# Mutating a nanobody against a Mycolicibacterium GGDEF domain-containing protein

Target sequence: MVADIDHFKAVNDTAGHSGGDKVLIAFARVLIDAVGDGQPVGRIGGEEFAVLLAGTGLDAAVACAENIRTRVSAQTVDLSGGIASFTASFGIASGAAQSQLTHLVESADKALYKAKAAGRNQVSVGY

Starting nanobody: QVQLAESGGGLVQAGGSLRLSCAASGRGFSFLDMGWFRQAPGKERDFVAGIYILRGSTYYADSVKGRFTITRDNYKNTLYLQMDSLKPEDTAVYYCKGLFVGRETRDVGLVWGQGTLVTVSS

Predicted complex (target, then binder):
Amino acid sequence: MVADIDHFKAVNDTAGHSGGDKVLIAFARVLIDAVGDGQPVGRIGGEEFAVLLAGTGLDAAVACAENIRTRVSAQTVDLSGGIASFTASFGIASGAAQSQLTHLVESADKALYKAKAAGRNQVSVGY
Amino acid sequence: QVQLAESGGGLVQAGGSLRLSCAASGRGFSFLDMGWFRQAPGKERDFVAGIYILRGSTYYADSVKGRFTITRDNYKNTLYLQMDSLKPEDTAVYYCKGLFVGRETRDVGLVWGQGTLVTVSS
Repeated sequence: MVADIDHFKAVNDTAGHSGGDKVLIAFARVLIDAVGDGQPVGRIGGEEFAVLLAGTGLDAAVACAENIRTRVSAQTVDLSGGIASFTASFGIASGAAQSQLTHLVESADKALYKAKAAGRNQVSVGY
Repeated sequence: QVQLAESGGGLVQAGGSLRLSCAASGRGFSFLDMGWFRQAPGKERDFVAGIYILRGSTYYADSVKGRFTITRDNYKNTLYLQMDSLKPEDTAVYYCKGLFVGRETRDVGLVWGQGTLVTVSS
């Protein structure tokens, strides 16, 4: 699973780096809490995160991503001068236990691009 | 519990080199990313260089690209900044920053070091 915070540049432009940091922390907390123990989570870019959902079928991975997406949209962060909310987009790919991680990340990244092109704040599955 | 400590700052002539270190201490955490920032007198704190821990990928501010190199020693849990071809404009207090996750608590937070002064004379 690859996730990207929607419109993160606009958050930084409006609330500065300190506001962007609060959004990053809030997103990471939801992500880590939702996936539970033993599931690797990593930051792979300025606004991008990756999660390996080991032992998880495709339908369960999609359900997990939708739960995260909904919880993220319900988050509020205390930015200077007010409370703000944000959304995220998700790309899902699955493979056998011995699948190469780079191929899974590439497939999930393509799915993420589709989610963003389709209007953001949604989950897409790759092939 | 998580603490960062910078070292290696000092006075150096223009064109010279310095290597900054950032030692991470504490137990029961891991980093999602780490980076270096600097604050010149009378200015805001600016980004210098960062590393995303999962892939080890590095990124730099344009003003330091090609002159500075960020590295990390996984065994020592130490972040480094190699600064070459130093200019008087590089004079600042340099800070180390980390985004961490508690392994047992699973809480997410930010930590800053106290800073180390780098002075580049002409």

The site on this GGDEF domain-containing protein has two neighbouring parts. A helix presents hydrophobic L24, I25, A28 and I32 among charged D21, R29 and D33. Beside it, a stretch of loop and strand runs from V35 to G46 and includes D37 and R43, with F49 and A50 on an adjacent strand.

All structures and outcomes here come from computer prediction, not from laboratory measurement. Residues are numbered sequentially along each chain, not by an antibody scheme. Each trial mutates the best design so far, called the reference, in one of the binding loops, CDR1, CDR2 or CDR3.

## 1. What does Y52D do in CDR2?

Y52D underperforms the starting design in silico. The binder's tyrosine lies against target R43, I44, G45 and G46 and hydrogen-bonds to the G46 backbone. With aspartate, no reliable complex is predicted. A short, charged side chain probably cannot cover this glycine-rich turn as a flat ring does.

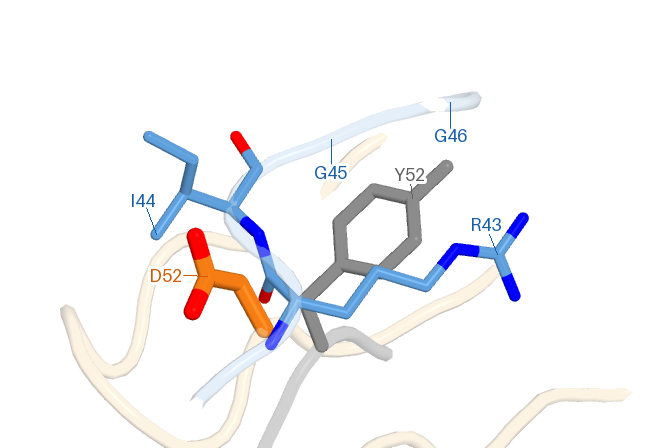
Y52D, with the old side chain in gray, the new one in orange, and target R43, I44, G45 and G46 in blue. Each close-up shows one of several predicted models, with close polar atoms joined by dashes; the discussion ignores those that don't recur across predictions.

## 2. How does Y52A fare at the same position?

It underperforms the reference by a wide margin in silico. Alanine has neither the ring that covers target R43 to G46 nor the hydroxyl, and the binder's placement becomes uncertain. Since a neutral replacement also does poorly, the loss of tyrosine itself seems to matter.

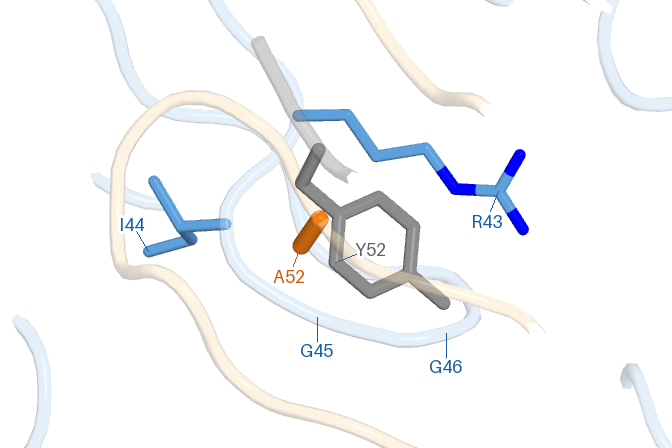
Y52A beside target R43, I44, G45 and G46.

## 3. What happens with D33Q in CDR1?

In silico, this mutant greatly underperforms the reference. The binder's D33 rests against target R43 and forms a salt bridge with it. Glutamine is longer and uncharged, and gives no dependable pose, which suggests that the charge pair helps anchor the nanobody.

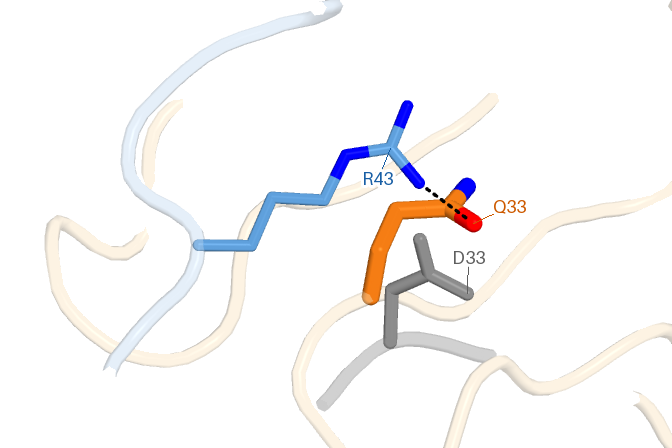
The binder's D33Q mutation with target R43.

## 4. What is the effect of L54M in CDR2?

L54M outperforms the starting design in silico and becomes the reference. Leucine contacts target G42, while methionine extends along P40, V41 and G42. Its longer, unbranched side chain probably follows this stretch more closely while keeping the contact nonpolar.

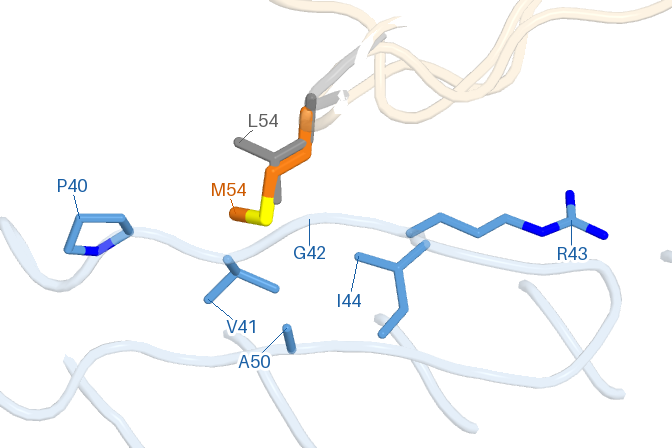
L54M with target P40 to I44 and A50.

## 5. How does Y52F compare with the reference?

It underperforms heavily in silico, so the binder keeps Y52. Phenylalanine still covers target R43 to G46, but the hydrogen bond to the G46 backbone disappears. The side chains differ only by a hydroxyl, making that bond the likely reason why a ring alone is not enough.

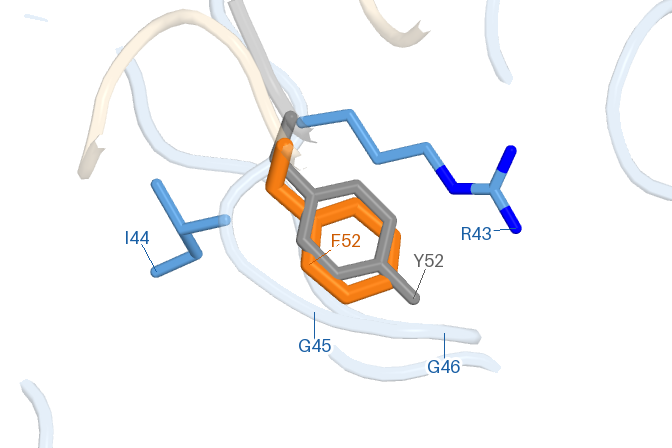
Y52F alongside target R43, I44, G45 and G46.

## 6. What does L99I do in CDR3?

The isoleucine variant underperforms the reference in silico. The binder's L99 only grazes target I25 and R43, and isoleucine brushes these and D21 just as lightly. Such faint contacts do not explain the drop, though branching nearer the backbone may suit the loop less well.

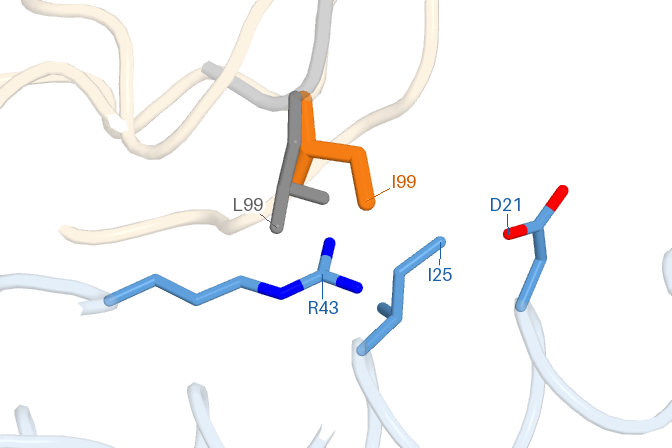
L99I with target D21, I25 and R43.

## 7. What follows from M54F in CDR2?

M54F underperforms in silico, and methionine stays. Phenylalanine keeps the contact with target G42 and meets I44, but gives up P40 and V41. Leucine misses those same residues, so flexible reach toward them appears more useful here than hydrophobic bulk.

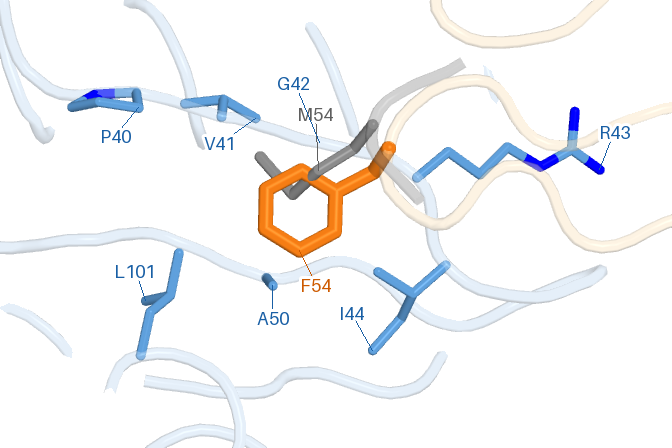
M54F among target P40 to I44, A50 and L101.

## 8. How does L99F fare in CDR3?

This mutation outperforms the reference in silico and is carried forward with L54M. Where leucine hardly reaches the target, phenylalanine settles against L24, I25 and A28 on the helix and R43 and F49 on the strands. The ring seems to fill a largely hydrophobic space between the two parts of the site.

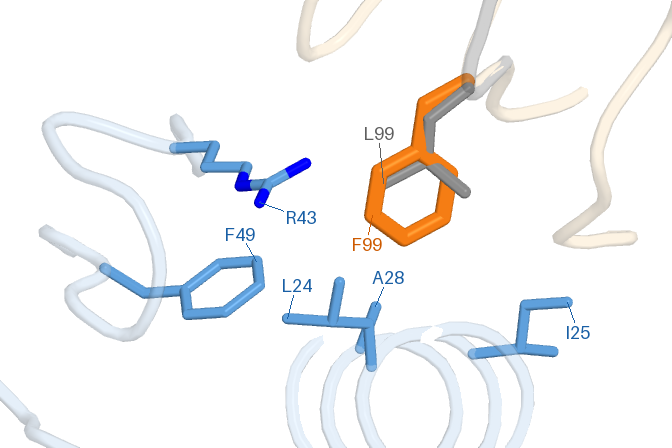
L99F with target L24, I25, A28, R43 and F49.

## 9. What happens with L110Y in CDR3?

L110Y roughly ties with the reference in silico and is not kept. Tyrosine preserves leucine's contacts with target D21 and I25 and adds a hydrogen bond to D21. Meanwhile, the binder's F99 loses contact with target A28. The gain and loss may cancel, or the new bond may offer little over bonding to water.

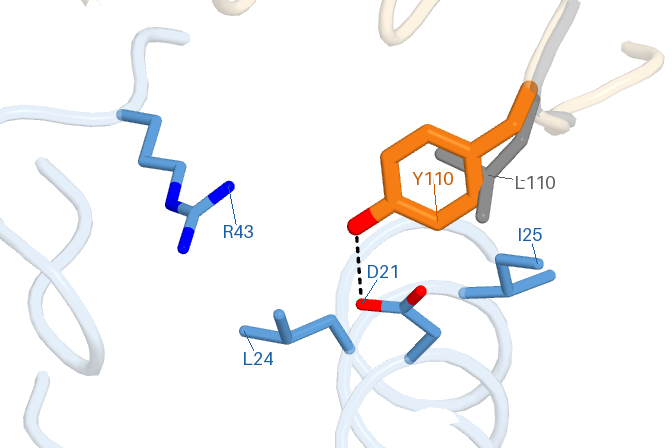
L110Y near target D21, L24, I25 and R43.

## 10. What is the effect of R106H in CDR3?

Histidine outperforms arginine in silico, and R106H joins the reference. Arginine leans on target I32, hydrogen-bonds to the backbone of I32 and G36, and forms a salt bridge with D37. Histidine lies against target I32 and D33, hydrogen-bonds to D33 and D37, and makes a backbone hydrogen bond with R29. The compact polar ring may fit the end of the helix well enough to outweigh the lost salt bridge.

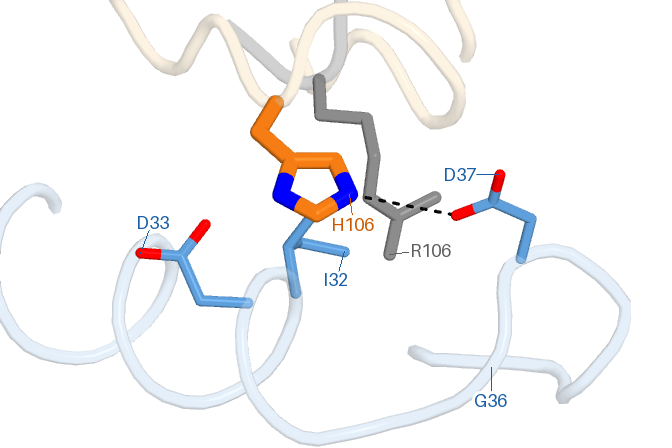
R106H with target I32, D33, G36 and D37.

## 11. What does V108F do in CDR3?

It underperforms the reference by a large margin in silico. The binder's valine sits against I25, A28 and R29 on the target helix, whereas the phenylalanine variant cannot be placed with confidence. There is probably too little room for a ring where the loop runs close to the helix.

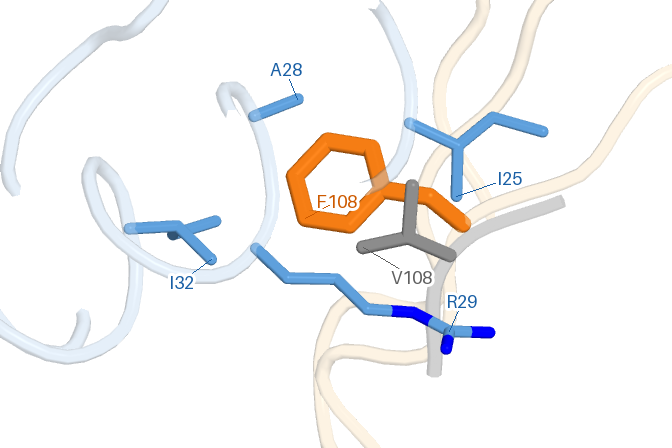
V108F beside target I25, A28, R29 and I32.

## 12. How does V101L in CDR3 compare?

The two designs perform about equally in silico, so the binder retains V101. Valine and leucine both touch target I32, and the extra carbon finds no new partner. Either aliphatic side chain appears sufficient.

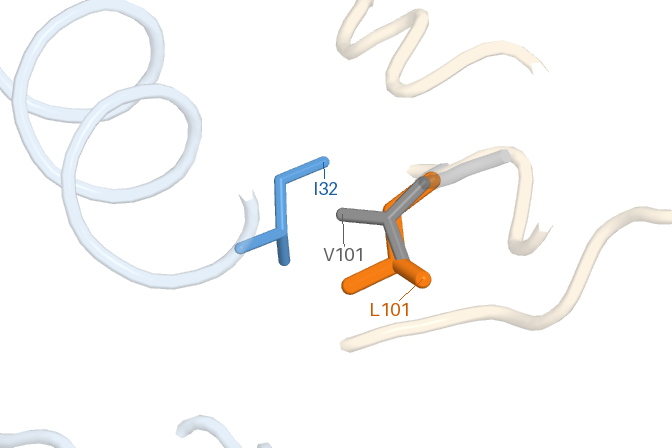
V101L next to target I32.

## 13. What follows from L32A in CDR1?

In silico, L32A sharply underperforms the reference. The binder's leucine rests on target G42. Alanine touches R43 instead, while the binder's M54 picks up target A50. Because glycine has no side chain, leucine probably fills a hollow above G42, and the new contacts seem not to compensate for emptying it.

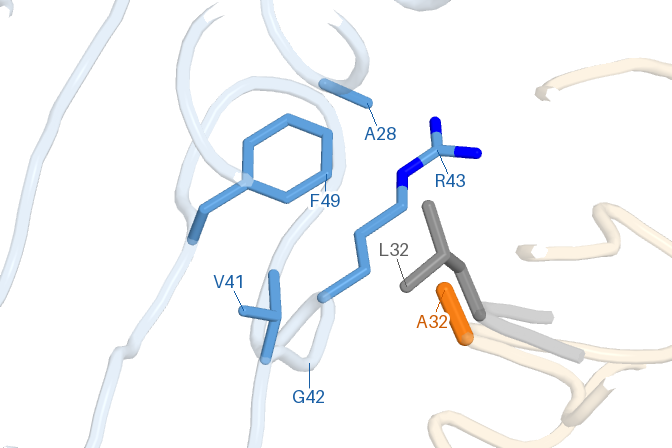
L32A with target A28, V41, G42, R43 and F49.

## 14. What happens with K97L at the base of CDR3?

The mutant greatly underperforms the reference in silico. The binder's lysine forms a salt bridge with target D21, whereas leucine makes no lasting contact with the target. Lacking both charge and reach, it likely removes an anchor at this end of the helix.

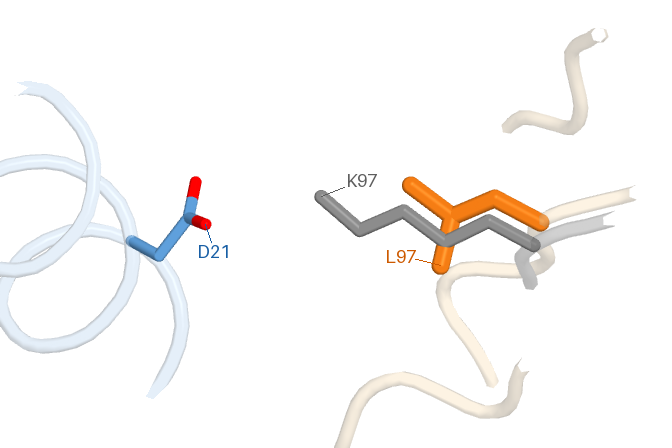
K97L with target D21.

## 15. How does L32K fare in CDR1?

L32K underperforms severely in silico, and leucine stays. In place of the nonpolar contact with target G42, the prediction offers no trustworthy arrangement of the complex. Burying a charge near target R43 would plausibly be costly. Together with L32A, this suggests that the position needs both bulk and hydrophobicity.

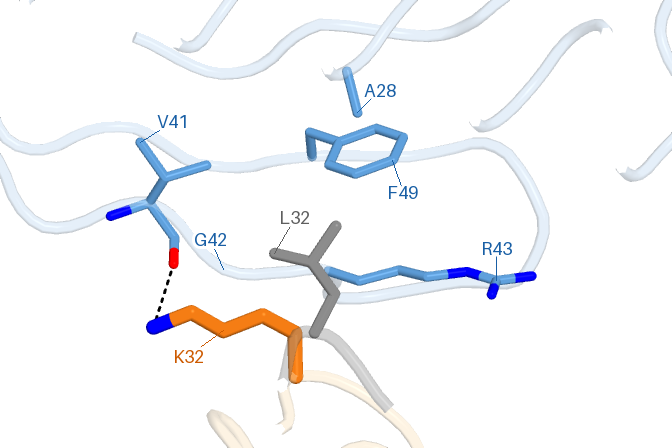
L32K among target A28, V41, G42, R43 and F49.

## 16. What does F99M do in CDR3?

Methionine underperforms phenylalanine in silico. In the reference, the binder's F99 contacts target L24, I25, A28 and R43, of which methionine keeps only L24. Elsewhere, the binder's Y52 gains packing against target G46, but its H106 loses the backbone hydrogen bond with target R29. Like leucine and isoleucine, methionine seems to fill this space less well than a broad ring.

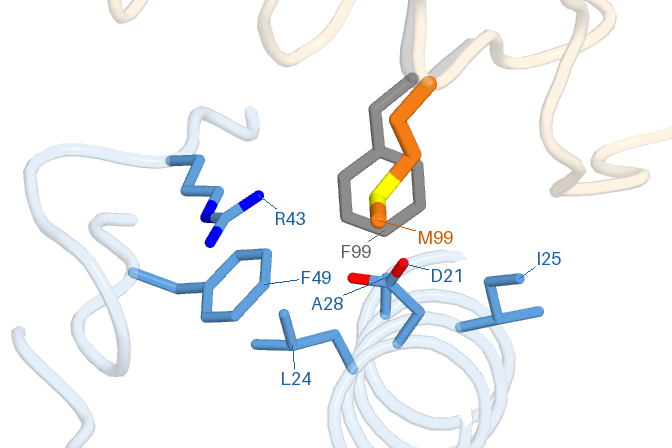
F99M with target D21, L24, I25, A28, R43 and F49.

## Which design is best overall?

The design combining L54M, L99F and R106H far outperforms the starting nanobody in silico, and its interface is predicted with confidence.

Final nanobody: QVQLAESGGGLVQAGGSLRLSCAASGRGFSFLDMGWFRQAPGKERDFVAGIYIMRGSTYYADSVKGRFTITRDNYKNTLYLQMDSLKPEDTAVYYCKGFFVGRETHDVGLVWGQGTLVTVSS

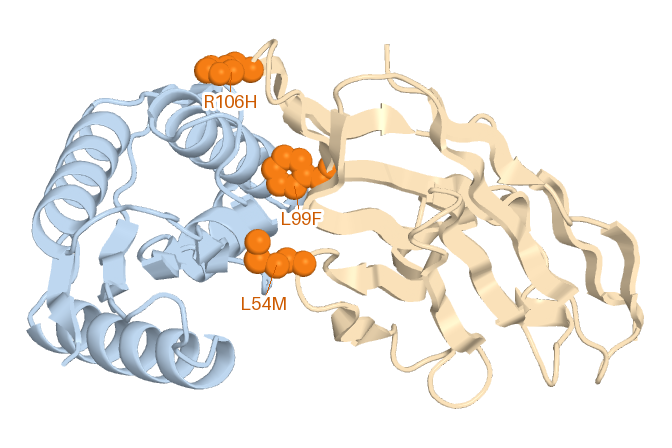
The whole final complex, with the target in pale blue, the binder in pale orange, and the side chains changed by L54M, L99F and R106H as orange spheres.

## What does this target want from a binder?

The predictions favor a hydrophobic centre held by specific polar contacts. On the polar side, they favor the binder's acidic D33 facing target R43, basic K97 facing target D21, and Y52 with its hydroxyl at the target's G46 backbone. H106 is preferred for hydrogen bonding to target D33 and D37. In the final model, the binder's R103 also bonds to the backbone of target G36, D37 and Q39, though no trial tests it.

Among the binder's nonpolar positions, the predictions favor matching shape: leucine at 32 over target G42, flexible methionine at 54, an aromatic ring at 99 between helix and strands, and small valine at 108. Positions 101 and 110 are more tolerant, accepting leucine and tyrosine respectively without clear gain.

The changes to avoid, by these predictions, are neutralizing the binder's D33 or K97, removing the hydroxyl or ring of Y52, shrinking or charging L32, giving up the ring at 99, and placing phenylalanine at 54 or 108.